Engineer: This site on Exportin-4 mixes oily helical surfaces with charged side chains, so a binder must cover the former without stranding the latter away from water.

The target sequence is MMAAALGPPEVIAQLENAAKVLMAPPSMVNTEQRQHAEHIFLSFRKSKSPFAVCKHILETSKVDYVLFQAATAIMEAVVREWILLEKASIESLRTFLLTYVLQRPHKLWPVQFSLHC

The starting 73-residue minibinder is EDLARRLLRRVFRRLFDEDDEDFLRRLRRGDDGEDAREAARRRFSSARDRAELIIVELLRAFPVIDELERLLA

Predicted structure:
């Protein structure tokens, strides 16, 4: 397997297909398929330095569960790895997340962040 | 270092979703009853809101991360 060559589009497709399996009625997928889909998400949550893949997911995926998993992975990676990150990398992540929230239309939720940031 | 990780986890405690891992494990066991399928639908339908909440809380945590970094320097 060429796992080291998997780029963000391939990872996103893998996660989106896994989400479809988990959402499918039991008459359409078997237990082995569901177990594989579960493994994909649990393994993704444990990946090292997932920031580039997660940023791409947040920018491109329309599957809400995949967006949730990407946000969770970023949070867990920050808890796990922040001491190893340079300040420039932390600031780049902060800028990306702020831009992401400001680009999304929400009713009152982001108002506290968006006024004179 | 271990102290800093514990403090950061306390900041994010309400965002750690251990129930999602239990949900996935129950689904693995084939718990396909009507209640289980309804719970799955609710979890999937709320996922975008949960993702955005996580991102907002991450943004709120950056000052804490900066302070912890100074303590470790």
């Amino acid at each position: 397997m060429m796992a080291a060559a998997l780029g963000p589009p391939e990872v996103i497709a893998q996660l989106e297909n896994a989400a479809k399996v988990l959402m499918a009625p039991p008459s359409m997928v078997n237990t082995e398929q569901r177990q594989h889909a579960e493994h994909i998400f649990l393994s993704f949550r444990k990946s090292k330095s997932p920031f580039a893949v997660c940023k791409h997911i947040l920018e491109t995926s329309k599957v809400d569960y995949v967006l949730f998993q990407a946000a969770t992975a970023i949070m867990e990676a920050v808890v796990r790895e922040w001491i190893l990150l340079e300040k420039a990398s932390i600031e780049s992540l902060r800028t990306f997340l702020l831009t992401y929230v400001l680009q999304r239309p929400h009713k009152l939720w982001p108002v506290q962040f968006s006024l004179h940031c | 270092e271990d102290l800093a990780r514990r403090l950061l986890r306390r900041v994010f405690r309400r965002l750690f979703d251990e129930d999602d891992e239990d949900f996935l494990r129950r689904l693995r066991r084939g718990d396909d009853g009507e209640d289980a399928r309804e719970a799955a639908r609710r979890r999937f339908s709320s996922a975008r809101d949960r993702a955005e909440l996580i991102i907002v809380e991450l943004l709120r945590a950056f000052p804490v991360i900066d302070e912890l970094e100074r303590l470790l320097a």

Analyst: Every structure and every effect on binding here comes from computation, not experiment.

Engineer: What does mutating the binder's glutamate 52 to aspartate do?

Analyst: Predicted binding hardly changes, so the start remains the working design. The shorter acid, in helix 3, keeps the salt bridge to target Arg104 while trading target His106 for Leu108.

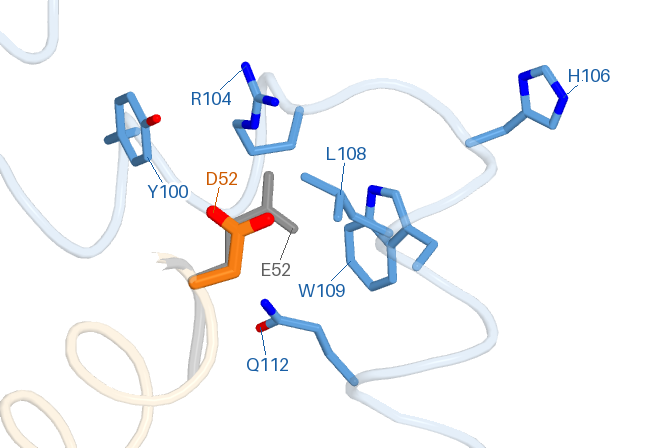
Glutamate 52 to aspartate near target Arg104, His106 and Leu108, with the old side chain gray, the new orange and target residues blue. Here and below, any dashes link polar atoms that lie close in one sampled model; the discussion ignores those that don't recur across predictions.

Engineer: And proline 63 to aspartate?

Analyst: This is predicted to boost binding and joins the working design. Proline, in helix 3, has no lasting target contact, whereas aspartate forms a salt bridge with target Arg94, the likely source of the gain.

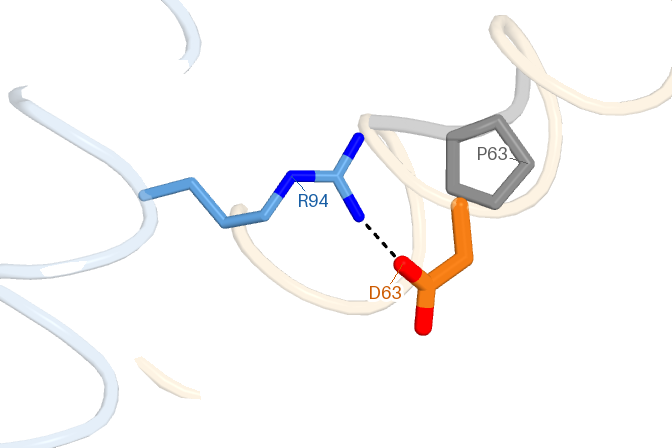
Proline 63 to aspartate, with target Arg94.

Engineer: What about leucine 27 to valine with aspartate 49 to glutamate?

Analyst: The pair is predicted to diminish binding and is dropped. In helix 2, valine keeps target Arg34 and reaches Leu22, but loses Glu38 and a backbone hydrogen bond to Gln35. Either acid at 49, in helix 3, only grazes target Leu108. This round cannot separate their effects.

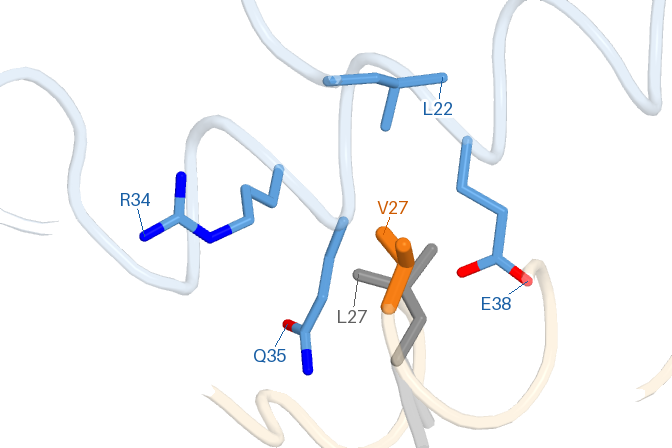
Leucine 27 to valine, with target Leu22, Arg34, Gln35 and Glu38.

Engineer: Phenylalanine 16 to leucine?

Analyst: Modelled binding stays level, and phenylalanine remains. Neither side chain holds a steady target contact from this loop.

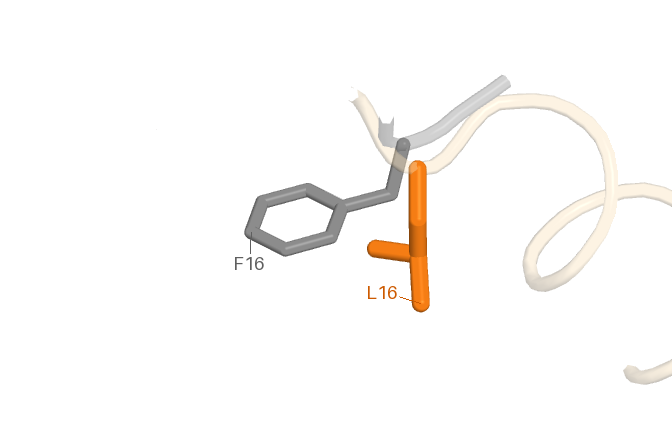
Phenylalanine 16 to leucine, with no target residue near enough to draw.

Engineer: How do valine 11 to leucine and alanine 47 to tyrosine fare?

Analyst: Together they are predicted to diminish binding, so neither is kept. Position 11, in helix 1, still meets target Met75, and 47, in helix 3, still meets target Asp64, Tyr65 and Phe68. Binder Leu24 and Leu27 lose contacts, so the added bulk may displace helix 2.

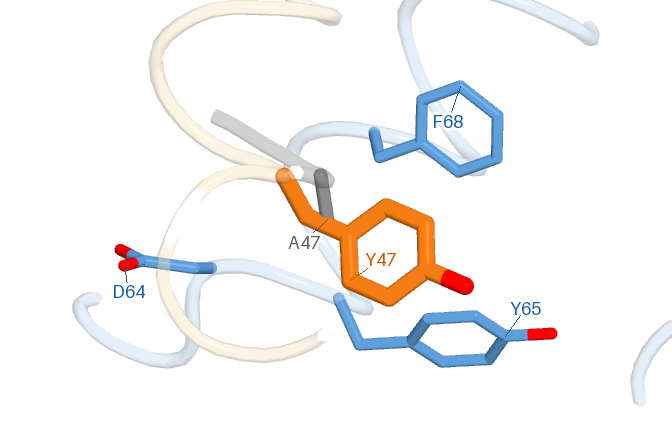
Alanine 47 to tyrosine, with target Asp64, Tyr65 and Phe68.

Engineer: Phenylalanine 12 to leucine?

Analyst: Diminished binding is the prediction, and the working design stands. The ring in helix 1 spans target Thr72, Met75 and Glu76, while leucine reaches only Met75, apparently covering too little of that helix.

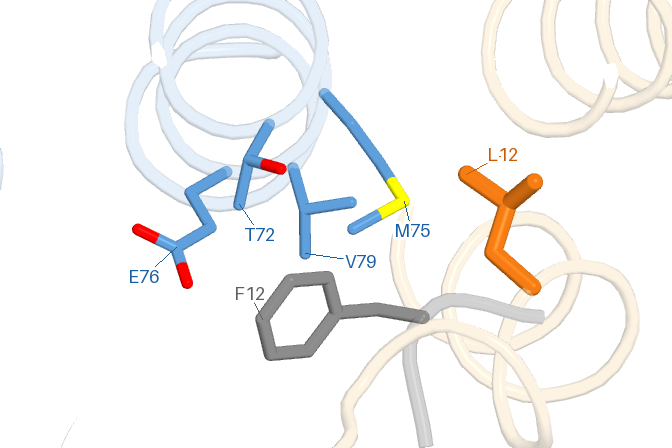
Phenylalanine 12 to leucine, with target Thr72, Met75 and Glu76.

Engineer: What about aspartate 49 to glutamate alone?

Analyst: It leaves predicted binding about the same and is not adopted. Only a marginal touch on target Leu108 disappears at that position. This points to the binder's Val27 as the trouble in the earlier pair.

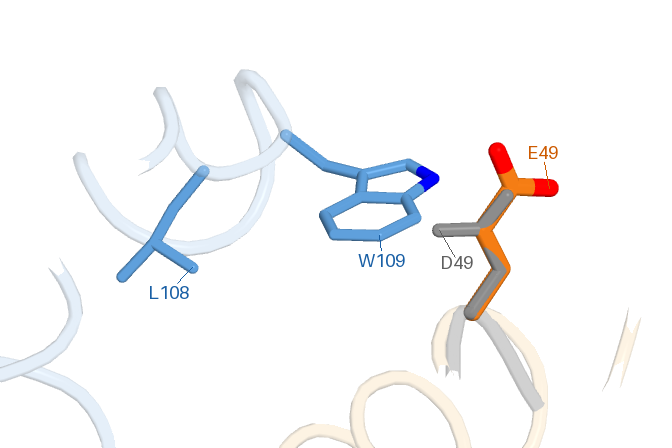
Aspartate 49 to glutamate, with target Leu108 and Trp109.

Engineer: Leucine 8 to methionine?

Analyst: That mutation is predicted to diminish binding, so leucine stays. From helix 1, leucine rests against target Val78 and Trp82, whereas methionine merely skims Val78 and Val79. A branched side chain probably fits this patch better than a flexible, linear one.

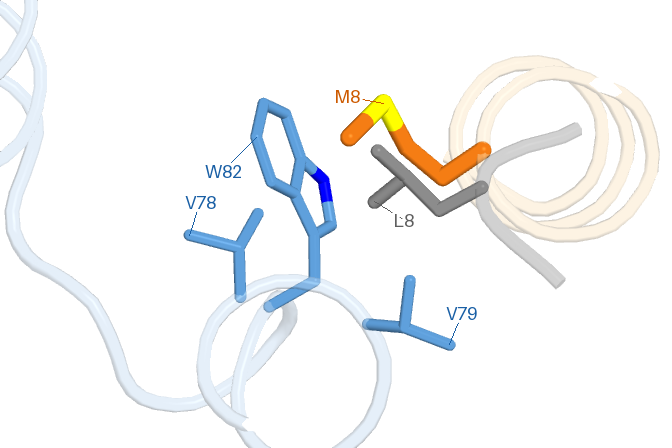
Leucine 8 to methionine, with target Val78, Val79 and Trp82.

Engineer: And leucine 27 to glycine with phenylalanine 62 to leucine?

Analyst: Computed binding is essentially unchanged, and the pair is set aside. Glycine gives up side-chain packing but makes backbone hydrogen bonds to target Gln35 and Glu38. In helix 3, Leu62 retains packing with target Trp82 and Arg94 but loses Val78, Ile90 and Leu93. Opposing effects could be cancelling.

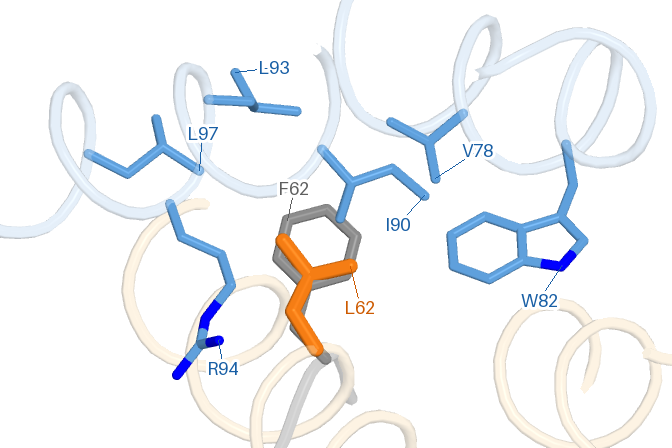
Phenylalanine 62 to leucine, with target Val78, Trp82, Ile90, Leu93 and Arg94.

Engineer: Phenylalanine 44 to arginine?

Analyst: Binding is predicted to diminish, and the mutation is discarded. The helix 3 ring lies against target Leu22, Met23 and Tyr65, while arginine only brushes Asp64. A charged group seems a poor substitute on this hydrophobic patch.

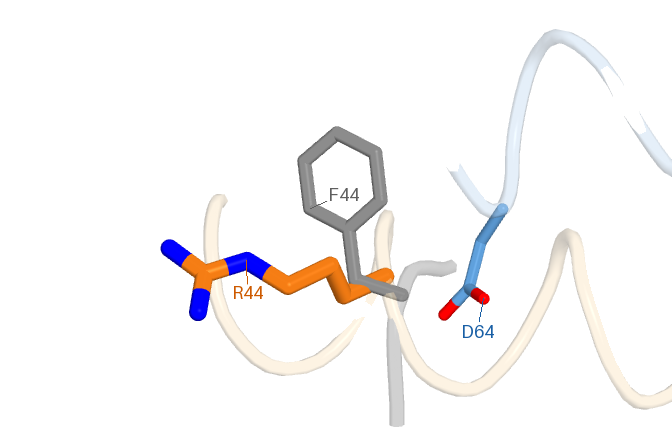
Phenylalanine 44 to arginine near target Asp64, with the old binder laid onto the new pose.

Engineer: What of glutamate 1 to serine with phenylalanine 62 to leucine?

Analyst: This pair is predicted to boost binding greatly, and both enter the working design. Ser1, at the binder's tip, grazes target Trp82 and Ile83, where glutamate grazes just Trp82. Leu62 sits against target Trp82, Ile90 and Arg94, giving up Val78, Leu93 and a backbone hydrogen bond to Arg94. These contacts do not explain the gain, and neither mutation can take sole credit.

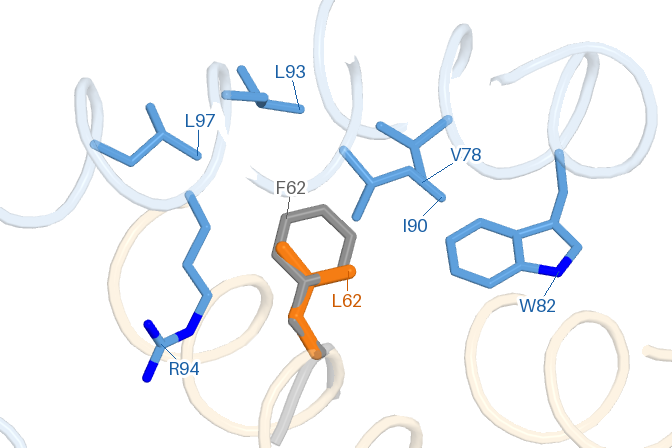
Phenylalanine 62 to leucine, with target Trp82, Ile90 and Arg94.

Engineer: How does phenylalanine 16 to leucine fare on this background?

Analyst: Again predicted binding barely moves, so phenylalanine is retained. Neither residue settles against the target.

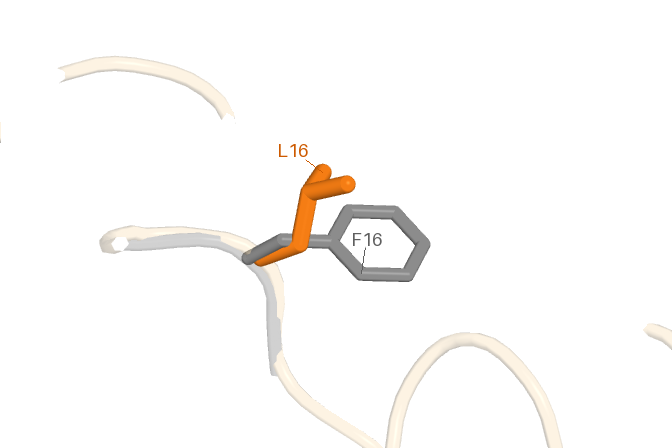
Phenylalanine 16 to leucine, with no target residue within drawing range.

Engineer: Leucine 27 to methionine with phenylalanine 44 to tyrosine?

Analyst: They are predicted to diminish binding and are left behind. Tyrosine preserves the ring's packing and adds a hydrogen bond to the backbone of target Leu22. Methionine holds target Arg34 but loses Gln35 and Glu38, and binder Arg43 loses its hydrogen bond to target Tyr65. Either mutation could be responsible.

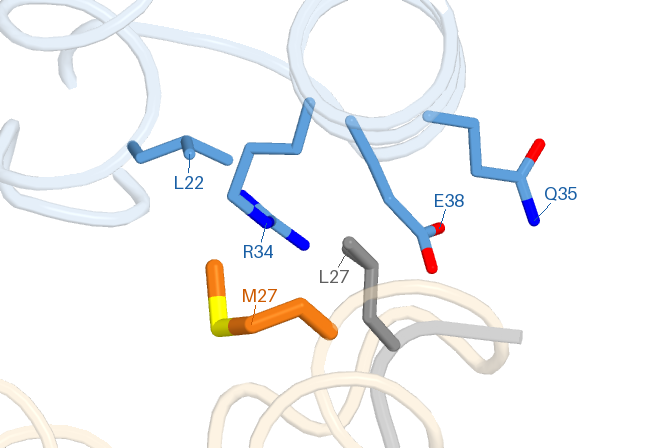
Leucine 27 to methionine, with target Arg34, Gln35 and Glu38.

Engineer: Phenylalanine 12 to histidine?

Analyst: A boost in binding is predicted, and the working design takes it. Histidine lets go of target Thr72 but still covers Met75 and Glu76, adding a hydrogen bond to Glu76. Binder Phe16 now meets target Phe68 and Thr72. Given leucine's result, this spot seems to favor a ring that reaches the acid, especially a polar one.

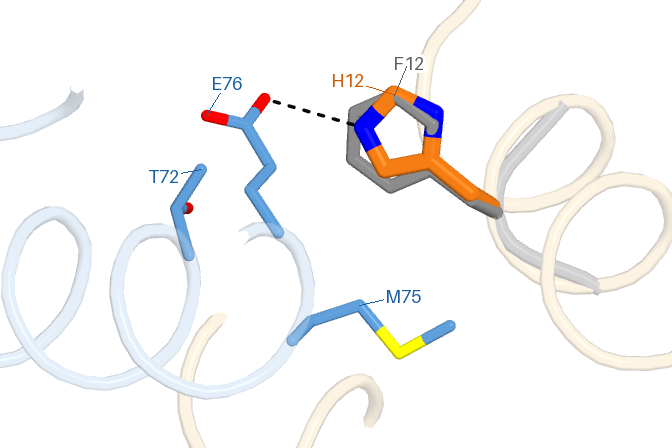
Phenylalanine 12 to histidine, with target Thr72, Met75 and Glu76.

Engineer: Serine 1 to aspartate with leucine 27 to valine?

Analyst: The combination is predicted to diminish binding and goes no further. Position 1 still just skims target Trp82. Valine again exchanges target Gln35 and Glu38 for Leu22, which makes it the likelier cause, though this round does not isolate it.

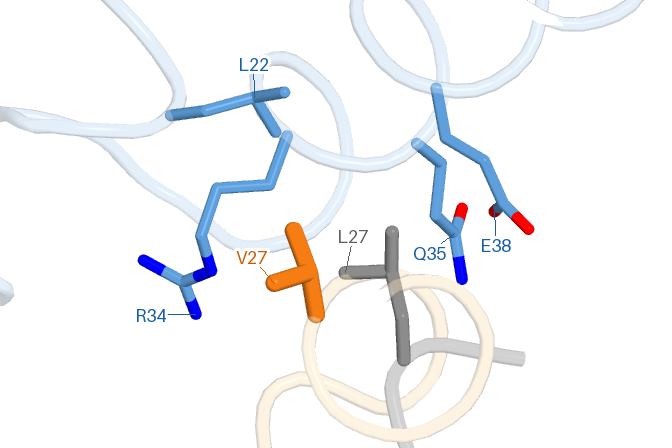
Leucine 27 to valine, with target Leu22, Arg34, Gln35 and Glu38.

Engineer: Glycine 30 to leucine with isoleucine 65 to leucine?

Analyst: Predicted binding diminishes sharply, so both are rejected. Position 30 loses its light touch on target Thr31 and Gln35, while 65, in helix 3, stays on target Trp82. Binder Leu27 loses target Arg34 and its hydrogen bond to Gln35. The loop at 30 may need glycine's backbone freedom, but the mutation at 65 could also contribute.

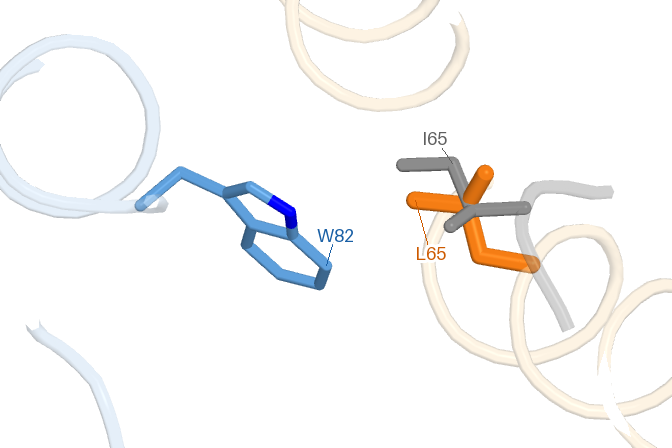
Isoleucine 65 to leucine, with target Trp82.

Engineer: Isoleucine 54 to tyrosine?

Analyst: It is predicted to diminish binding severely, and isoleucine stays. From helix 3, isoleucine nestles among target Phe68, Ala71 and Met75. Tyrosine keeps Phe68 but swaps the others for Thr72, and binder Val11 and Phe16 lose contacts too. The ring is probably too large for the space.

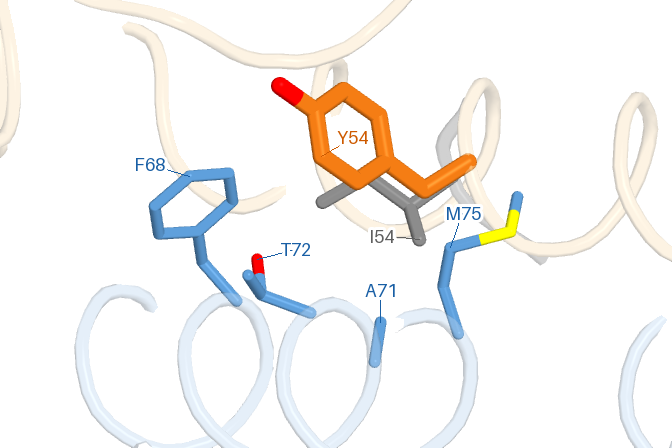
Isoleucine 54 to tyrosine, with target Phe68, Ala71, Thr72 and Met75.

Engineer: Which design comes out best overall?

Analyst: The one combining glutamate 1 to serine, phenylalanine 12 to histidine, phenylalanine 62 to leucine and proline 63 to aspartate. It is predicted to bind far better than the start, with a confidently modelled interface.

Its sequence is SDLARRLLRRVHRRLFDEDDEDFLRRLRRGDDGEDAREAARRRFSSARDRAELIIVELLRALDVIDELERLLA

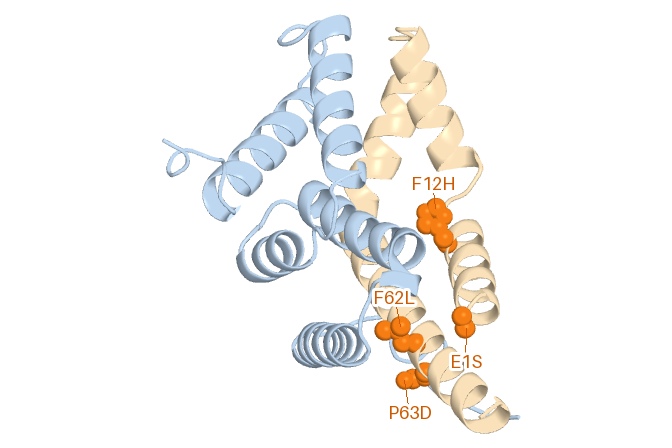
The final complex, with the target pale blue, the binder pale orange and side chains that differ from the start as orange spheres.

Engineer: So what does this target want from a binder?

Analyst: The predictions favor a hydrophobic face on binder helix 3: Phe44 against target Leu22, Met23 and Tyr65, a compact Ile54 by target Ala71, and aliphatic residues at 55, 58 and 59. Binder Leu8, Leu62 and Ile65 gather around target Trp82, although Leu62 shows a gain only alongside Ser1.

Around that core, they favor an acid at binder position 63 for target Arg94, a hydrogen-bonding ring at 12 for target Glu76, and leucine at 27 beside target Gln35 and Glu38. They argue against tyrosine at 54, arginine at 44, methionine at 8 and leucine at 12. On the less certain evidence of paired mutations, they also discourage valine at 27 and extra bulk at 30 or 47.